Biochemist: The target is Protein slowmo from Habropoda laboriosa, or possibly one domain of it: MKLWTSHHTFDHPWETVVKAACRKYPNPLNPSVRGTDVIDRRIKNGILYSHRLITTHWTFPSGLFRVFTRDRLCYASEWSTINPESKEMVIKTVNITLGAHVSVDEVVTYSPHPENSDATLLTQQAVISVQGVPLIDHLEGLLTKTIEENAKKVSRLHTFSVVFC

The starting minibinder is: MKIDIKKLDFGKIADPLIDFLNNDKNPEKLYEQFKEQGVPIEEVLIGPYKKTPEGILYEVVLILSDGTILFFELDFKTKKLELKKVI

Structural biologist: Every structure and binding outcome here is a computed prediction, not a measurement.

Biochemist: What does Ile63→Lys do, in the binder's second strand?

Structural biologist: Ile63 has no contacts to assign, because the starting design has no reliable placement on the target. The swap is predicted to diminish binding. The mutant's placement is uncertain too, so the reason is unclear.

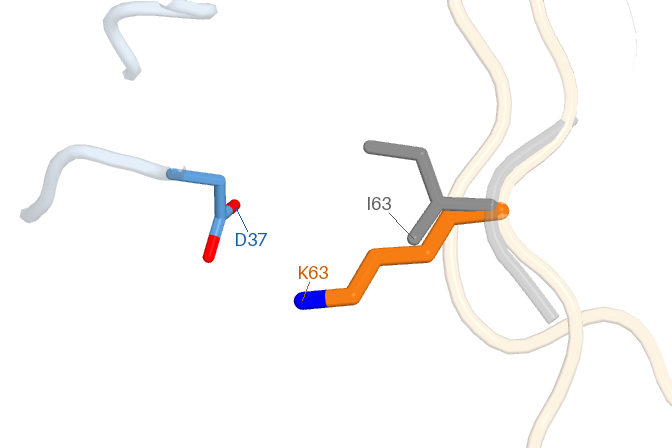
Ile63→Lys near target Asp37, with the old binder overlaid on the new pose, the old side chain gray, the new one orange and target residues blue. The close-ups each come from a single predicted structure, whose polar contacts are dashed; some don't hold up in repeat predictions, and the text doesn't count them.

Biochemist: How about Glu42→Gln, Ile63→Val, Asp66→Pro and Ile87→Val together?

Structural biologist: Asp66 is in a loop and the rest are in strands, all without dependable target partners. The set is predicted to be harmful. No trustworthy pose emerges, and no single swap can be blamed.

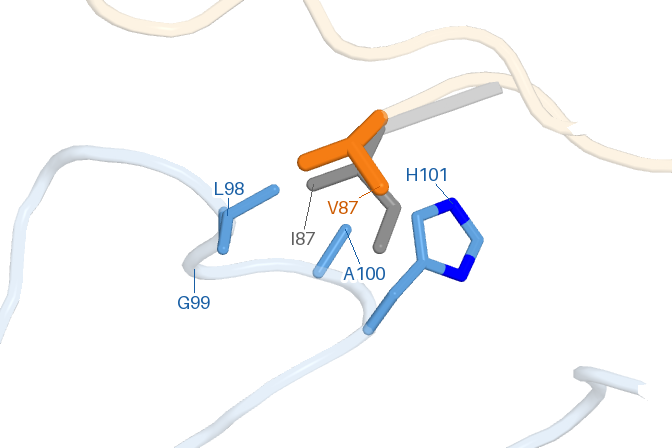
Ile87→Val with target Leu98, Gly99, Ala100 and His101, the old binder overlaid on the new pose.

Biochemist: And Val61→Tyr?

Structural biologist: Val61 lies in the second strand, again with no assignable contacts. Tyrosine is predicted to diminish binding, and the docking remains too uncertain to say why. The starting design is still the incumbent.

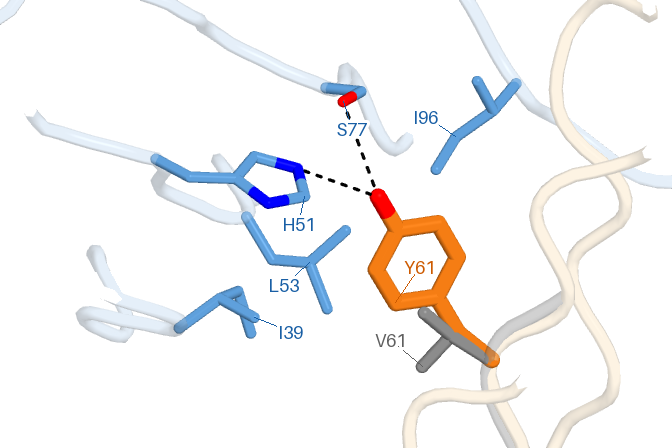
Val61→Tyr with target Ile39, His51, Leu53, Ser77 and Ile96, the old binder overlaid on the new pose.

Biochemist: What about Thr68→Asp, in the third strand?

Structural biologist: Thr68 likewise has no established partner. This swap is predicted to boost binding, and the mutant becomes the incumbent. The binder now docks credibly, with Asp68 forming a salt bridge to Lys19 on a target helix. That charge pair, which neutral threonine cannot offer, probably helps fix the orientation.

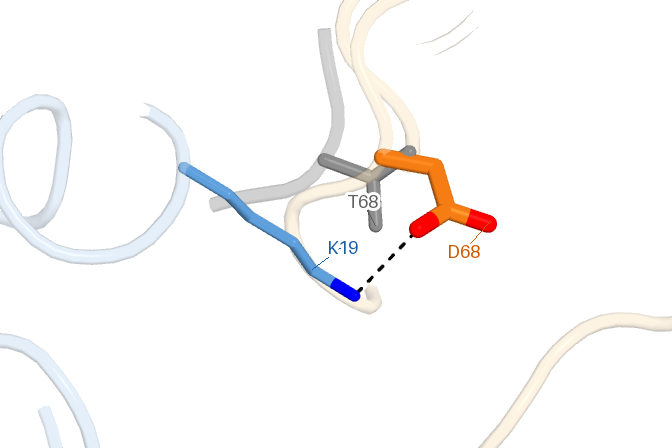
Thr68→Asp with target Lys19.

Biochemist: How does Leu45→Met fare against that incumbent?

Structural biologist: Leu45, in the binder's first strand, rests against Arg41 on a target strand. Methionine is predicted to be harmful, and the pose becomes unreliable. Though also hydrophobic, it is slimmer and more flexible, so it may support the arginine less well.

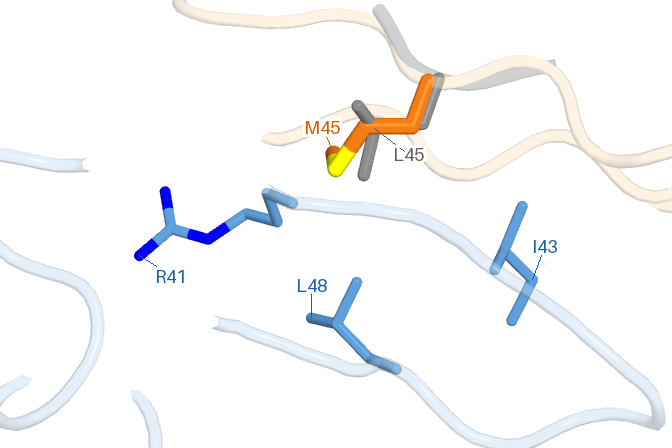
Leu45→Met with target Arg41, Ile43 and Leu48.

Biochemist: What happens with Ile87→Glu?

Structural biologist: Ile87 ends the binder's fourth strand and nestles against the target's helical Trp14, Glu15, Val18 and Lys19, plus Pro84 in a loop. The swap is predicted to diminish binding sharply, and no dependable pose survives. Glutamate would put a charge against a largely nonpolar patch, close to the like charge of Glu15, which could explain the loss.

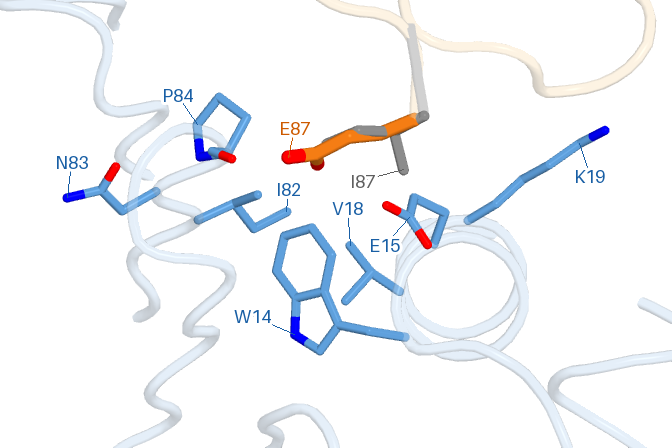
Ile87→Glu with target Trp14, Glu15, Val18, Lys19, Ile82, Asn83 and Pro84, the mutant overlaid on the earlier pose.

Biochemist: And Glu59→Ile, in the second strand?

Structural biologist: Glu59 lies against target Ile43 and Asn45, and hydrogen-bonds to the loop backbone at Asn45 and Gly46. Isoleucine is predicted to be harmful. The placement turns uncertain, plausibly because a hydrocarbon side chain cannot satisfy those polar backbone groups.

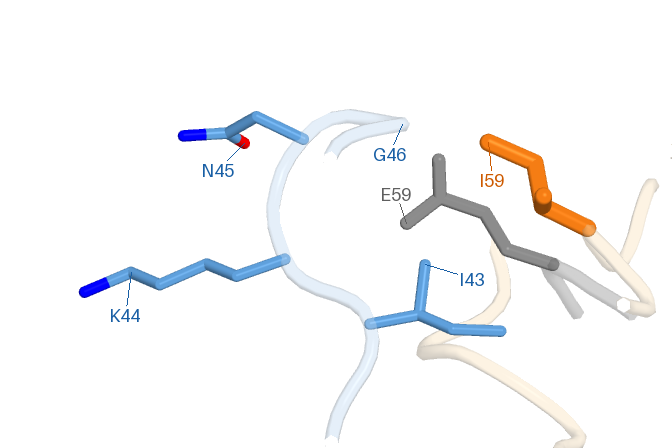
Glu59→Ile with target Ile43, Lys44, Asn45 and Gly46.

Biochemist: Suppose we combine Leu45→Val, Ile63→Met, Ile69→Leu and Phe71→Leu.

Structural biologist: Leu45 leans on target Arg41, and Ile63 only grazes it. In the third strand, Ile69 has no consistent target contact, while Phe71 sits against target Ile43, Leu48 and Pro84. The combination is predicted to be very harmful, leaving no credible pose. Smaller side chains at binder positions 45 and 71 may leave gaps, but the effects cannot be separated.

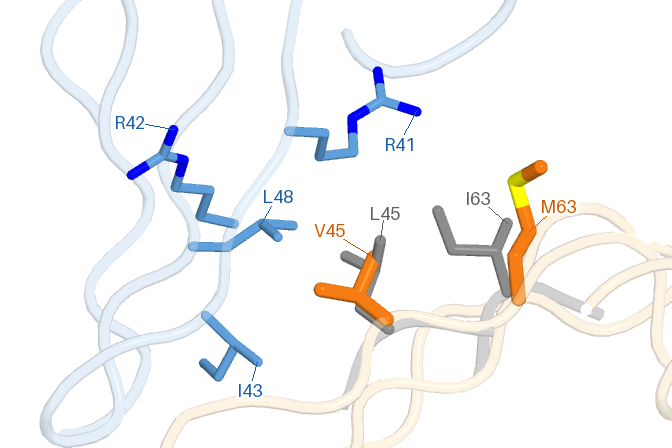
Leu45→Val and Ile63→Met with target Arg41, Arg42, Ile43 and Leu48, the mutant overlaid on the earlier pose.

Biochemist: What does Leu45→Tyr do?

Structural biologist: The incumbent, still carrying only Thr68→Asp, has Leu45 against target Arg41. Tyrosine is predicted to boost binding and is carried forward. It keeps that contact, and its broad ring probably suits arginine's long chain and flat, charged tip. Elsewhere, binder Val61 now meets target Leu48, although binder Lys2 comes near the like charge of target Lys19.

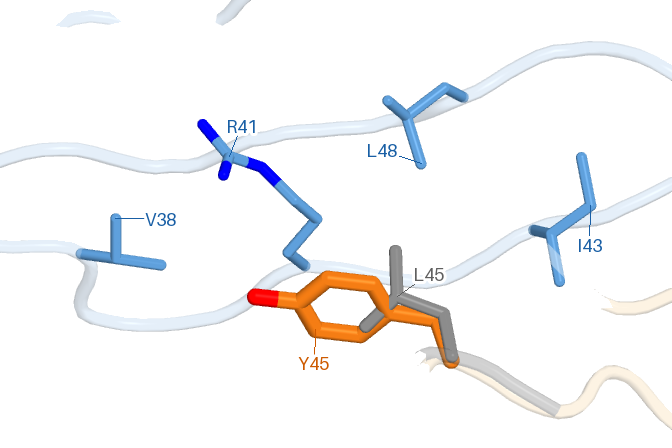
Leu45→Tyr with target Val38, Arg41, Ile43 and Leu48.

Biochemist: And Tyr45→Gln from there?

Structural biologist: Tyr45 lies along target Arg41. Replacing it is predicted to diminish binding, so tyrosine stays. Glutamine still touches the arginine, and binder Glu43 joins in, but binder Ile87 loses target Pro84. Merely reaching Arg41 seems insufficient, and the advantage of tyrosine over leucine, methionine and glutamine suggests that a ring fits best.

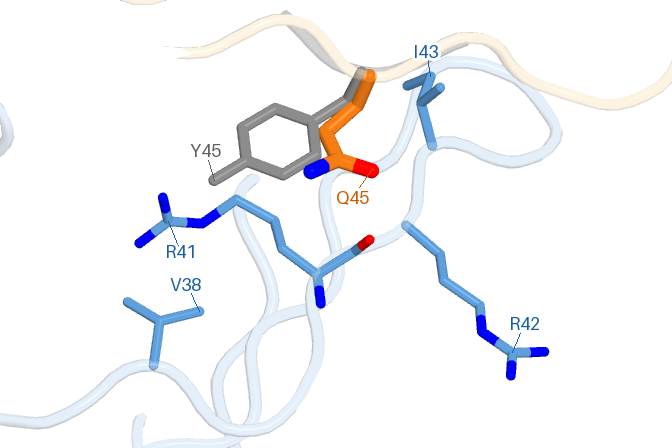
Tyr45→Gln with target Val38, Arg41, Arg42 and Ile43.

Biochemist: What about Lys85→His, in the binder's fourth strand?

Structural biologist: Lys85 contacts the target's loop residues Pro84 and Glu85, making a salt bridge with the latter. Histidine is predicted to be helpful and joins the incumbent. It touches both residues without that salt bridge, so perhaps a compact polar ring fits the loop better. Binder Glu42 also gains a salt bridge to target Lys24, while binder Ile87 loses target Pro84, so the benefit may not be purely local.

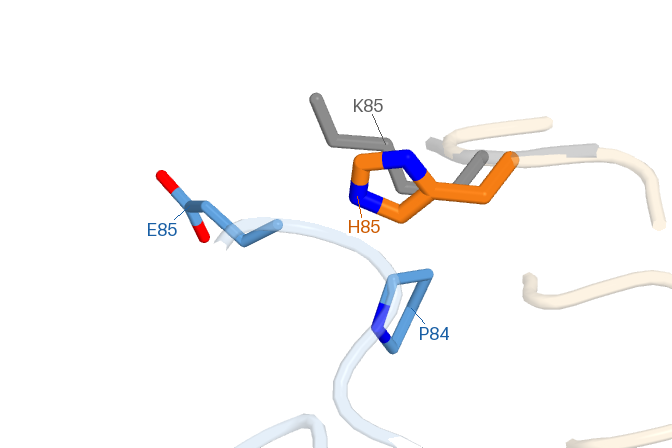
Lys85→His with target Pro84 and Glu85.

Biochemist: How does His85→Tyr compare?

Structural biologist: His85 sits against target Pro84 and Glu85. The swap is predicted to be harmful, and histidine remains. Tyrosine touches the same residues, so the contacts do not explain the difference, though its ring may be too large.

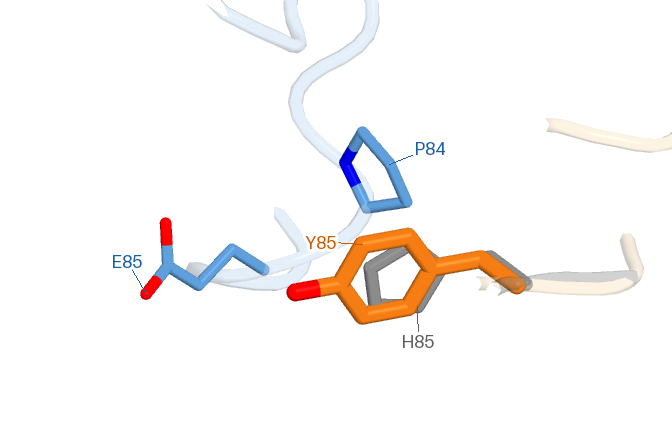
His85→Tyr with target Pro84 and Glu85.

Biochemist: What happens with Glu59→Asn?

Structural biologist: Glu59 still touches target Ile43 and Asn45 and bonds to the backbone of Asn45 and Gly46. Asparagine is predicted to be harmless, leaving binding about level and the incumbent unchanged. It keeps the Ile43 contact and the Gly46 bond but lets go of Asn45, and binder Glu42 loses its bridge to target Lys24. Taken with the isoleucine mutant, this suggests that the position needs hydrogen bonding more than charge.

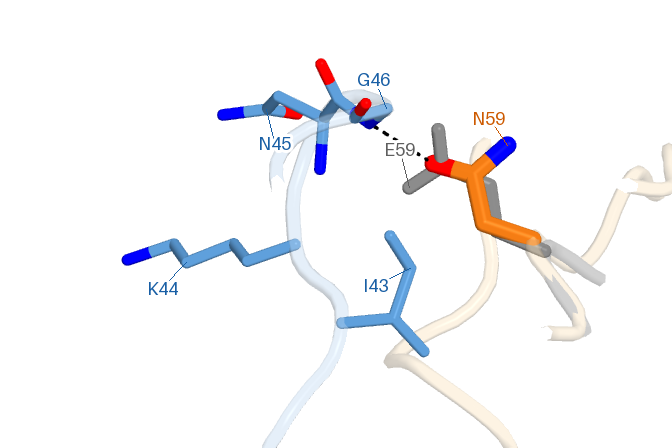
Glu59→Asn with target Ile43, Lys44, Asn45 and Gly46.

Biochemist: And Gly47→Ala, in the first strand?

Structural biologist: Gly47 just brushes target Ile43. The swap is predicted to leave binding essentially unchanged and is not adopted. The new methyl group settles against Ile43, but binder Glu42 loses its bridge to target Lys24, and binder Lys50 its hydrogen bond to target Asn45. Gains and losses may cancel.

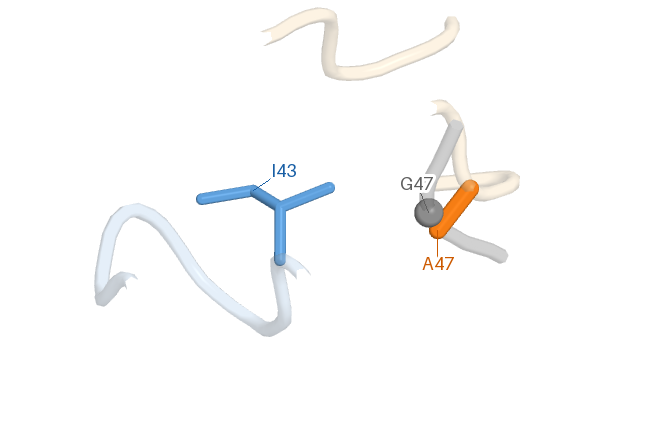
Gly47→Ala with target Ile43.

Biochemist: What about Phe20→Tyr, Ile46→Val, Gly47→Ala and Glu59→Asn together?

Structural biologist: Phe20, in the binder's first helix, has no lasting target contact. Ile46 and Gly47, in the first strand, skim target Ile43, and Glu59 holds Ile43 and the adjoining loop. Together the swaps are predicted to boost binding, and all are kept.

Tyr20 still has no regular partner, and Val46 still only skims Ile43. Ala47 and Asn59 both press on Ile43, and Asn59 bonds to the backbone of both Asn45 and Gly46. Binder Tyr49 gains contact with target Asn45, while the binder's Glu42 salt bridge and Lys50 hydrogen bond disappear. The fit around that loop may be better, but no single swap earns the credit: those at 47 and 59 are neutral alone, and the others appear only in this set.

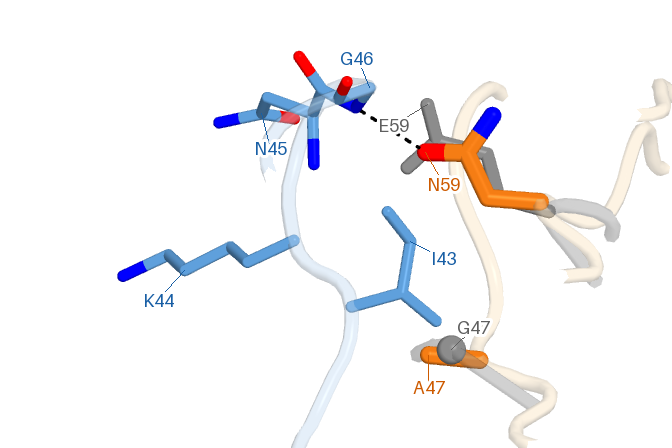
Glu59→Asn and Gly47→Ala with target Ile43, Lys44, Asn45 and Gly46.

Biochemist: Which design is best overall?

Structural biologist: That mutant, which carries Phe20→Tyr, Leu45→Tyr, Ile46→Val, Gly47→Ala, Glu59→Asn, Thr68→Asp and Lys85→His. It is predicted to bind far better than the start, with a confidently modelled interface.

Its sequence is: MKIDIKKLDFGKIADPLIDYLNNDKNPEKLYEQFKEQGVPIEEVYVAPYKKTPEGILYNVVLILSDGDILFFELDFKTKKLELKHVI

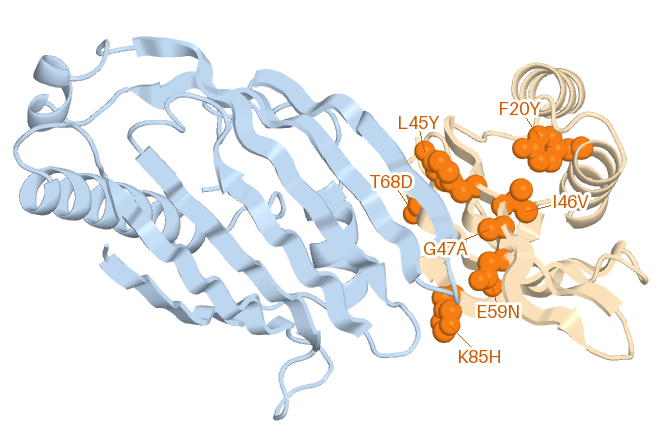
The whole final complex, with the target pale blue, the binder pale orange and side chains that differ from the start as orange spheres.

Biochemist: So what does this target want from a binder?

Structural biologist: The predictions favor nonpolar packing framed by well-placed polar groups. On the target's helix, they favor an acid at binder position 68 to pair with Lys19, and a hydrophobic residue like Ile87 against Trp14, Glu15, Val18 and Lys19.

Along the target's strands, Arg41 is best served by an aromatic ring at binder position 45, with binder Ile63 alongside and binder Glu43 supplying a salt bridge. Target Ile43 is covered by the binder's Ala47, Val61 and Phe71, the latter two also reaching target Leu48, though their individual contributions are less certain.

At the target's loops, the predictions favor a hydrogen-bonding side chain at binder position 59 for the backbone of Asn45 and Gly46, with binder Tyr49 nearby. They also favor histidine at binder position 85, which in the final model touches target Pro84 and hydrogen-bonds to target Glu85.

In the binder, they argue against glutamate at 87, isoleucine at 59, methionine or glutamine at 45, tyrosine at 85, and shrinking several packing residues at once.